Substitutions in a minibinder against an archaeal aspartyl protease

The target is an aspartyl protease from Archaea, possibly one domain of it: MMGKSYTFPYIHYPLLPVQFVHKDRKTPVIAALIDSGGDSIVIPRAIAEFLGVNVEEAEIAKTAGGFTSIRRTKLKMIIGKDSEKIEYNDVDVFVADSSDIPVLLGRDPLFEDFEITFKKRKREIILTESQ

The starting binder is: GPEAKAIDQTLDRFQDVFDSIAEQFAKPNNTIDDYRKMLSQIRSSLGYLRGFAINFAREGNKEAARRFREMAAKFEKLEAATEKKLAAQIKADS

This is the structural model for those sequences.
Amino acid sequence: MMGKSYTFPYIHYPLLPVQFVHKDRKTPVIAALIDSGGDSIVIPRAIAEFLGVNVEEAEIAKTAGGFTSIRRTKLKMIIGKDSEKIEYNDVDVFVADSSDIPVLLGRDPLFEDFEITFKKRKREIILTESQ
Amino acid sequence: GPEAKAIDQTLDRFQDVFDSIAEQFAKPNNTIDDYRKMLSQIRSSLGYLRGFAINFAREGNKEAARRFREMAAKFEKLEAATEKKLAAQIKADS
Repeated sequence: MMGKSYTFPYIHYPLLPVQFVHKDRKTPVIAALIDSGGDSIVIPRAIAEFLGVNVEEAEIAKTAGGFTSIRRTKLKMIIGKDSEKIEYNDVDVFVADSSDIPVLLGRDPLFEDFEITFKKRKREIILTESQ
Repeated sequence: GPEAKAIDQTLDRFQDVFDSIAEQFAKPNNTIDDYRKMLSQIRSSLGYLRGFAINFAREGNKEAARRFREMAAKFEKLEAATEKKLAAQIKADS
């Protein structure tokens, strides 16, 4: 039996529409970059501050975008919208020291939970639930 | 075809981002943090929109390039307005 599939547009950048939720705050839709070279989900500092995340301490971590200082937190994350959404109630998210980076979707947890297919000729990215 | 569909869907998502930021911009009592969050999203969006425009122009798709440039121009106007509000709010809080 094949797992459920979610289809997103793909042209030059592998972008997914995401939202983050912390307590009573929910971000608008964000274009997040799939980053197979990174371990973790990373958000810019300004987004973390909007969500009310405590960023008083920082650790230096390397991402696809280079070295930044980041702090770990847990957030709800939603990929997609309406009836075609994937929800993570509690994912590890790293907060970058800078607000000049995009939201990066690293391997954890997305690559464990989904087989990700890039169909360049069809202009599609497909997330298929792993079995 | 599939490229035109993907372009439409991508522009629709950036339109959603734009509309959400514009809605926040219109609210009373935005804080410094609210404006900084808006600017982070605007600037990230501009990076992608300008990249799309450049790449489509290089591929000879002038219409797609124009559409992404127009969307970028909308974000640039909102960026300028948001920067002005942020500066005013910083002064008011000091």

All structures here, and all verdicts on whether a change strengthens, weakens or preserves binding, come from computation rather than measurement.

The starting binder is our first template, the best design so far against which a mutant is compared. Its Gln41, on helix 2, rests against the target's Pro28. Would Gln41Asn be worth keeping? Yes, predicted binding improves greatly. Asn41 hydrogen-bonds to the backbone of target Val29 and lies against Ile30, while binder Tyr48 gains contact with target Ala31. The amide, on a side chain one carbon shorter, probably sits at a better distance from that backbone. This mutant becomes the template.

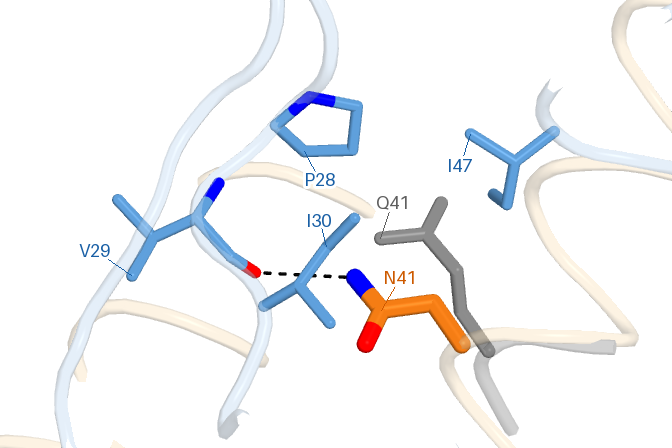
Gln41Asn beside target Pro28, Val29 and Ile30, with the old side chain gray, the new one orange and target residues blue. These views use one predicted model apiece and draw its polar contacts as dashes; the text counts only contacts that most of the models share.

Binder Tyr48, also on helix 2, lies against the target's Tyr13, Leu15 and Ala31. With Tyr48Val, would the complex be more or less stable? Far less stable, by prediction, and the template stays. No reliable bound arrangement emerges, but a small valine presumably cannot cover the hydrophobic surface that the ring reaches.

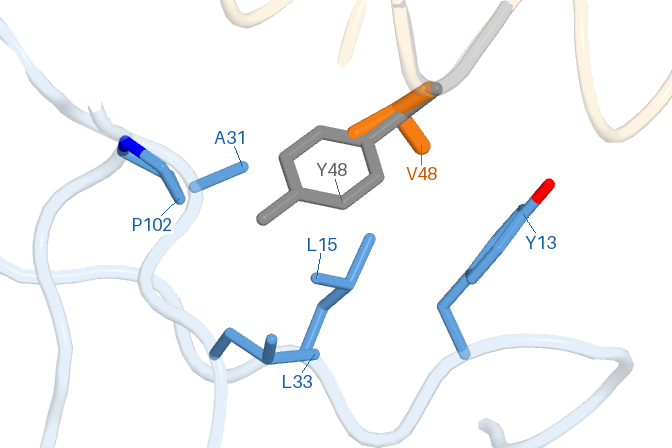
Tyr48Val laid onto the template's pose, near target Tyr13, Leu15 and Ala31.

On binder helix 2, Asp33 sits near the target's negatively charged Glu49, and Asp34 grazes target Phe50. Glu63, on helix 3, has no lasting contact. Would Asp33Pro + Asp34Ala + Glu63Asp make the binder worse or better? Better, in the prediction. Pro33 brushes target Ala46, Glu49 and Phe50, Ala34 settles against Phe50, and binder Ser20 gains packing with target Val29. Relief of charge repulsion and a nonpolar neighbor for Phe50 are plausible reasons, though no single substitution can take the credit. All three enter the template.

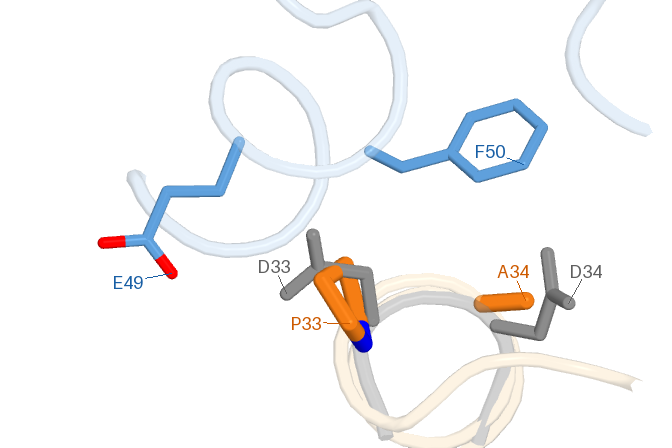
Asp33Pro + Asp34Ala beside target Glu49 and Phe50.

Ser20, on binder helix 1, nestles against the target's loop residues Pro28 and Val29 and hydrogen-bonds to the Val29 backbone. How does predicted affinity change with Ser20Trp? It falls steeply, and the mutant is set aside. The binder can no longer be placed with confidence. A bulky, rigid indole probably cannot fit here while supplying serine's hydrogen bond.

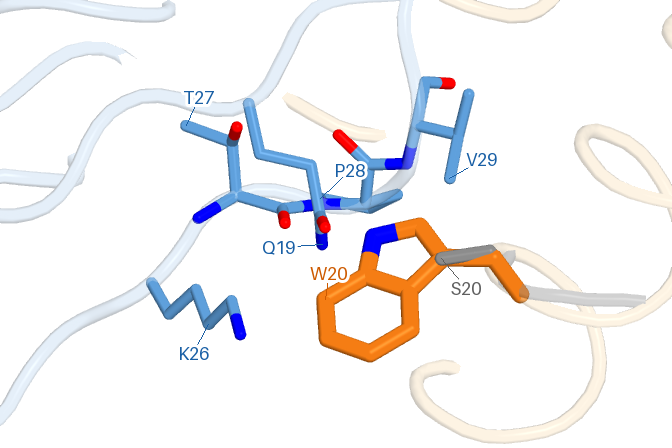
Ser20Trp laid onto the template's pose, near target Gln19, Pro28 and Val29.

Binder Glu3, on helix 1, forms a salt bridge with target Arg123. The target's Phe50 is touched lightly by binder Gln24 and more fully by Ala34. Would Glu3Gln + Gln24Glu + Ala34Val be worth adopting? No, predicted binding declines sharply, leaving no trustworthy model of the complex. Losing the salt bridge, putting a charge near Phe50 or crowding that ring could each contribute, and this mutant cannot separate them.

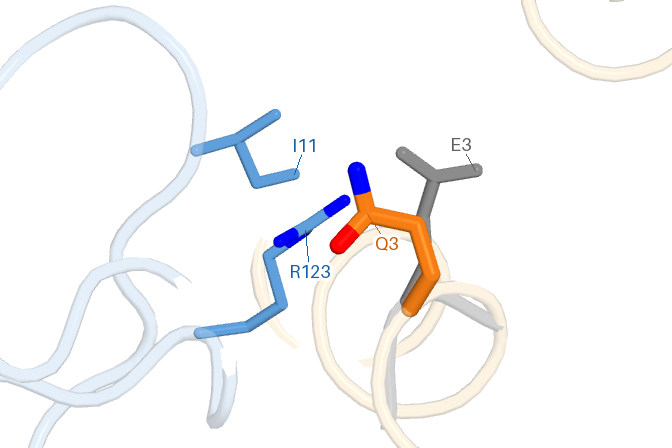
Glu3Gln laid onto the template's pose, near target Ile11 and Arg123.

Return to binder Ser20 and its hold on target Pro28 and Val29. If Ser20Ile went in, would the complex gain or lose stability? It is predicted to lose a great deal, so serine stays. Ile20 has no consistent partner, and binder Ala6, Lys37 and Glu59 lose their respective contacts with target Ile11, Ile47 and His12. A branched side chain that cannot hydrogen-bond seems to shift the whole binder.

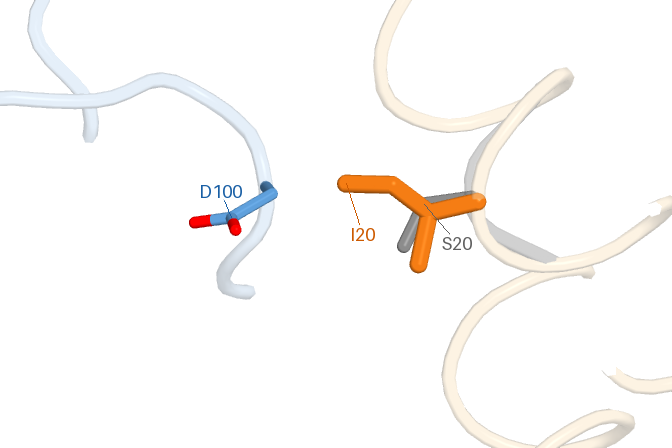
Ser20Ile near target Asp100, with the template laid onto the mutant's pose.

Binder Glu3 both lies along target Arg123 and pairs with its charge. Would Glu3Asn alone make for a better or a worse binder? A far worse one, as computed, with no dependable placement on the target. Asparagine is shorter and neutral, so the missing salt bridge is the likely cause. That also fits the earlier mutant containing Gln3, which keeps the length but drops the charge. Glutamate stays.

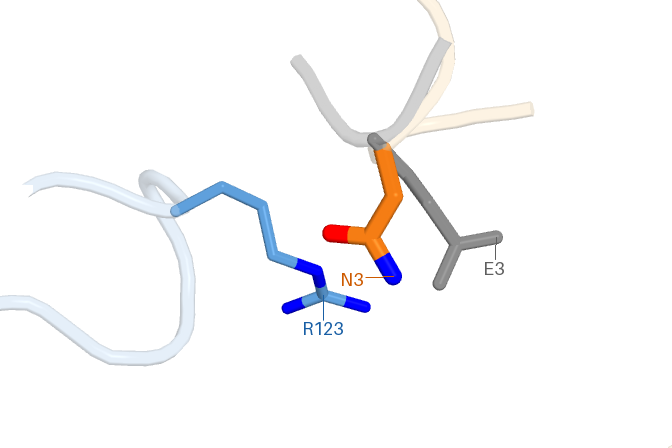
Glu3Asn laid onto the template's pose, near target Arg123.

Along binder helix 2, Ser40 skims target Pro44, Ala46, Ile47 and Ser99; Asn41 bonds to the target's Val29 backbone; and Tyr48 covers target Tyr13, Leu15 and Ala31. What does Ser40Met + Asn41Val + Tyr48Ile do to predicted affinity? It drops a long way, and none of the three is kept. The new contacts are too uncertain to read. Losing both the amide's hydrogen bond and the aromatic ring is probably costly, though the blame cannot be apportioned.

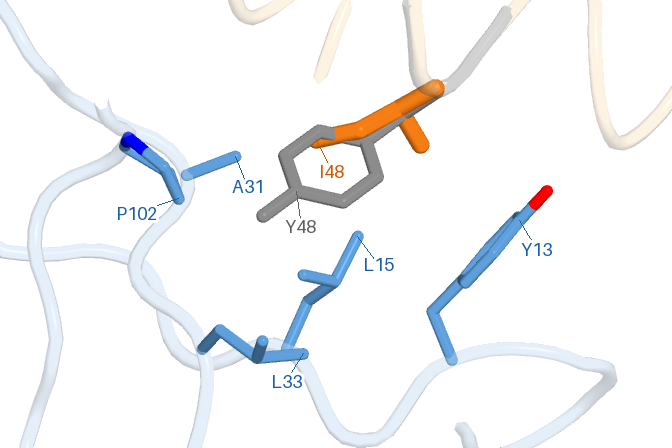
Tyr48Ile laid onto the template's pose, near target Tyr13, Leu15 and Ala31.

Asp16, on binder helix 1, forms a salt bridge with Lys81 in a target loop. Is Asp16Met a substitution to keep? No, modelled binding is much weaker, and no convincing complex forms. Methionine offers the lysine no opposite charge, which suggests that this ion pair also helps hold the binder in place.

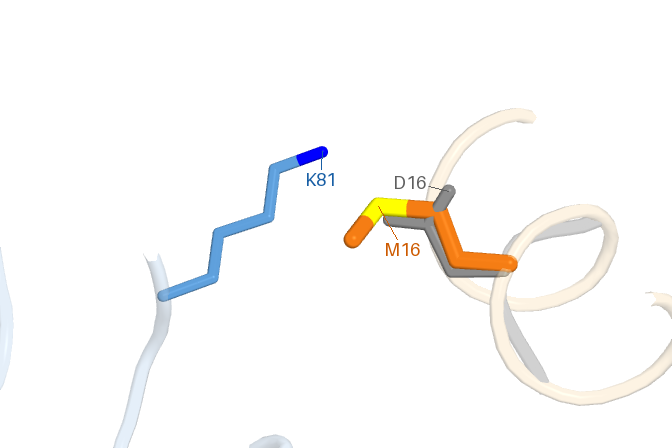
Asp16Met laid onto the template's pose, near target Lys81.

Lys37, on binder helix 2, lies among the target's Pro28, Ile47 and Phe50. Would Lys37Met leave the complex more or less stable? Much more stable, according to the prediction. Met37 touches the same residues, while binder Gln24 and Pro33 close up against target Phe50 and Glu49, and binder Ser40 hydrogen-bonds to the target's Ser99 backbone. Methionine likely suits this nonpolar patch because it offers similar reach without a charge to pull out of water. It joins the template.

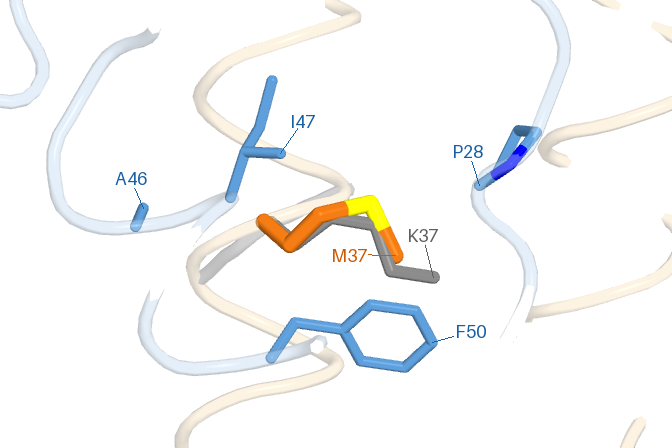
Lys37Met among target Pro28, Ala46, Ile47 and Phe50.

Phe14, on binder helix 1, leans on target Leu15 and Ala31. Would Phe14Val help or hurt binding? Neither, to judge by the prediction, so the template is unchanged. Val14 makes no persistent contact with the target. The ring may be dispensable because binder Tyr48 meets the same residues.

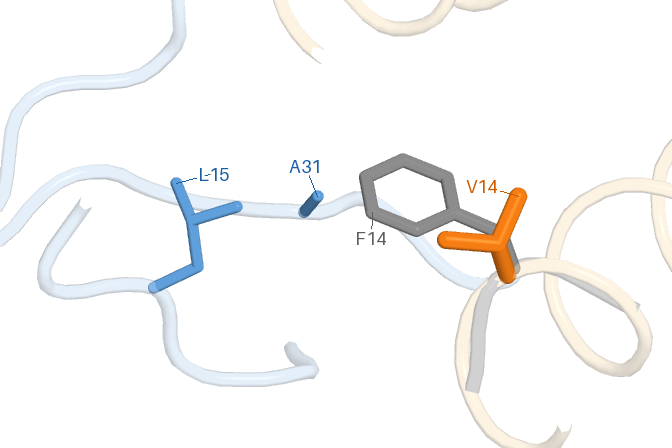
Phe14Val beside target Leu15 and Ala31.

Binder Arg13 touches target Pro17, binder Ser20 holds the target's Val29 backbone, and binder Phe52 spans target Ile11, His12, Tyr13 and Leu15. Where does predicted affinity go with Arg13Met + Ser20Gln + Phe52Ile? It holds about steady, and the template stands. Met13 meets target Leu15 and Pro17, Gln20 keeps the backbone bond and adds a hydrogen bond to target Gln19, and Ile52 retains only target Ile11 and Tyr13. Binder Tyr48 gains target Leu33, but binder Ser40 loses its backbone bond, and binder Phe56 and Glu59 let go of His12. Gains may offset losses. At least in this company, position 20 accepts a longer side chain that is flexible and polar.

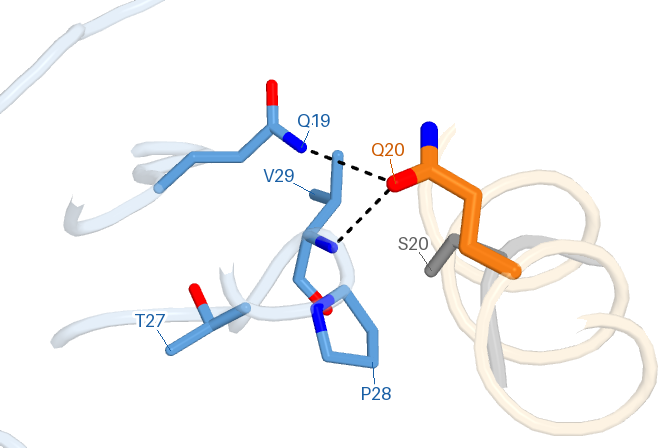
Ser20Gln beside target Gln19, Pro28 and Val29.

Phe56, late in binder helix 2, rests on the target's Ile11 and His12. Would Phe56Ala be worth taking up? Not especially; predicted binding barely changes, and it is not carried forward. Ala56 has no regular partner and binder Glu59 loses its bond to His12, but binder Ile7 and Thr10 now meet Ile11, perhaps making up the difference.

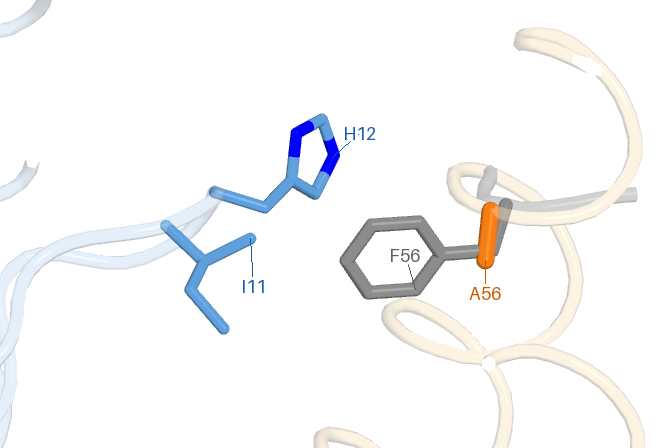
Phe56Ala beside target Ile11 and His12.

Next door on the binder, Asn55 also lies against target His12. Would the complex be more or less stable with Asn55Gly? About equally stable, as modelled, so asparagine remains. Gly55 only grazes the histidine, and binder Phe56 and Glu59 lose their packing and hydrogen bond with it. Contacts with His12 appear to contribute little.

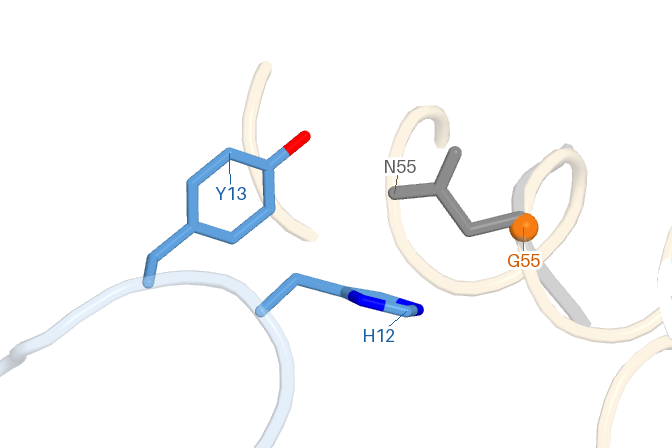
Asn55Gly beside target His12 and Tyr13.

Val17, on binder helix 1, touches target Val29. Would Val17Leu make the binder worse or better? Neither, by prediction, and valine is retained. The longer leucine reaches target Ile30 and Ala31 as well as Val29. The contacts do not explain why this wider packing brings no benefit.

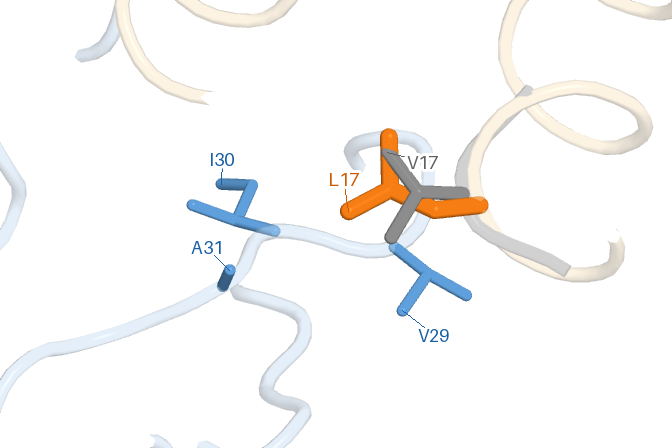
Val17Leu beside target Val29, Ile30 and Ala31.

Arg13, on binder helix 1, sits against target Pro17. How does predicted affinity respond to Arg13Lys? It stays roughly level, and the template keeps arginine. Lys13 lies against target Pro9 instead. One long, positive side chain apparently serves as well as the other, trading one proline contact for another.

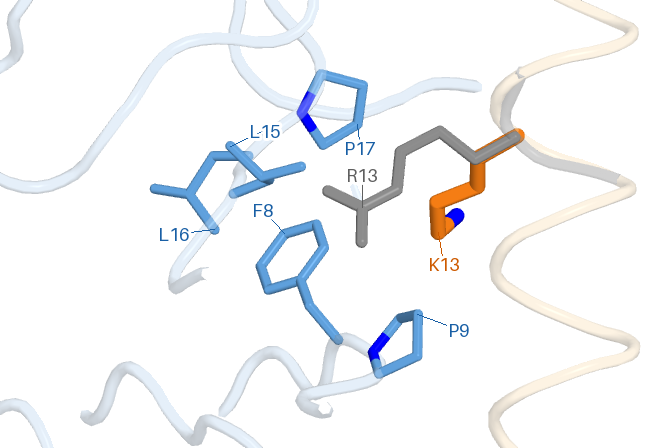
Arg13Lys near target Pro9, Leu15 and Pro17.

A turn earlier on that helix, binder Gln9 contacts the target's Pro9, in a strand. Would Gln9Ile be worth keeping? Not particularly; computed binding hardly moves, so it is left out. Ile9 touches the same proline, suggesting that glutamine's carbon chain already supplies what packing this spot can use.

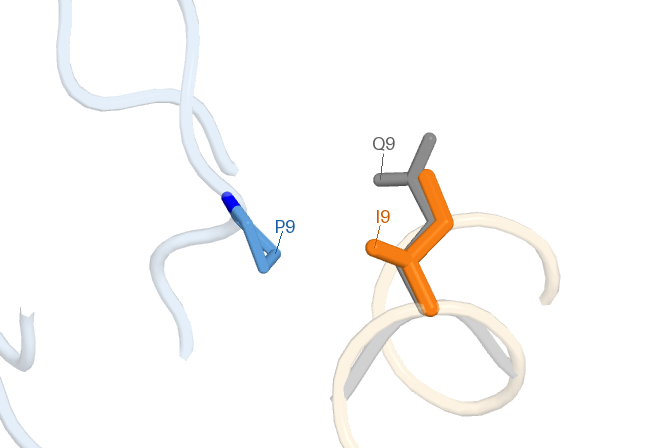
Gln9Ile beside target Pro9.

Binder Pro2, Arg13 and Pro33 touch target Lys122, Pro17 and Glu49, respectively. Would Pro2Trp + Arg13Ser + Pro33Leu stabilize or destabilize the complex? Its predicted stability is about the same, and the template stays. Trp2 spreads over target Arg121 and Lys122, Ser13 scarcely reaches Pro17, Leu33 keeps the Glu49 contact, and binder Gln24 loses its packing with target Phe50. These positions may be tolerant, or their effects may cancel.

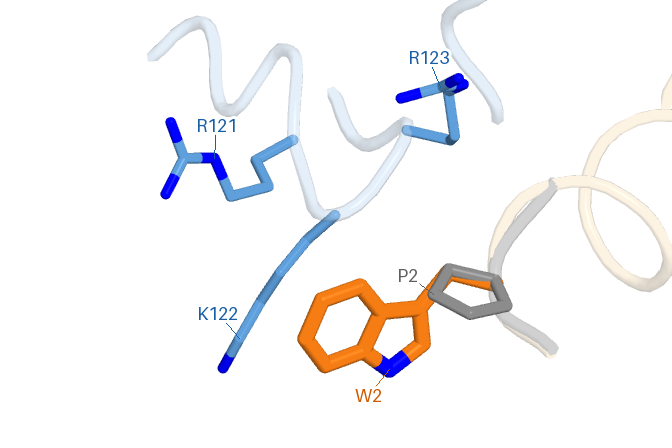
Pro2Trp beside target Arg121, Lys122 and Arg123.

The best design overall carries Asp33Pro + Asp34Ala + Lys37Met + Gln41Asn + Glu63Asp and is predicted to bind far better than the start: GPEAKAIDQTLDRFQDVFDSIAEQFAKPNNTIPAYRMMLSNIRSSLGYLRGFAINFAREGNKDAARRFREMAAKFEKLEAATEKKLAAQIKADS

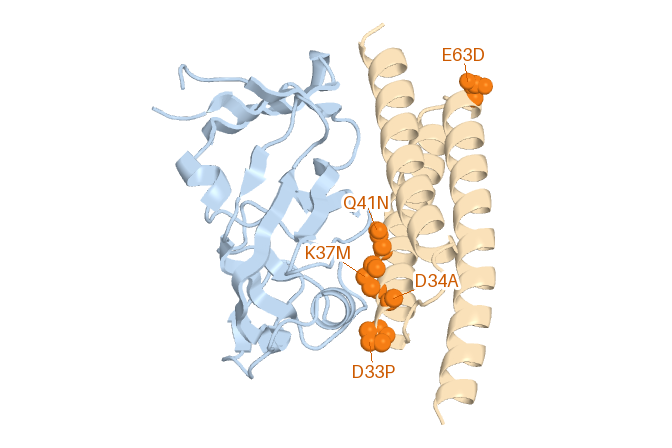
The whole final complex, with the target pale blue, the binder pale orange and side chains that differ from the start as orange spheres.

What, then, does this target want from a binder? The predictions favor polar side chains that reach the backbone of target Val29: asparagine at binder position 41 and serine at 20, where glutamine is tolerated in combination. They favor uncharged packing around target Pro28, Ile47 and Phe50, above all methionine at binder position 37, with Pro33 and Ala34 supported as part of a group. They also favor tyrosine at binder position 48, over target Tyr13, Leu15 and Ala31, and the binder's acidic Glu3 and Asp16 opposite target Arg123 and Lys81.

The predictions argue against removing either of those acids, shrinking Tyr48 to a branched aliphatic residue, putting tryptophan or isoleucine at binder position 20, and probably placing acids beside target Glu49 and Phe50. Binder positions 9, 13, 14, 17, 55 and 56 accept the substitutions tried with little predicted change, so touching the target does not by itself mean that a residue carries the interface.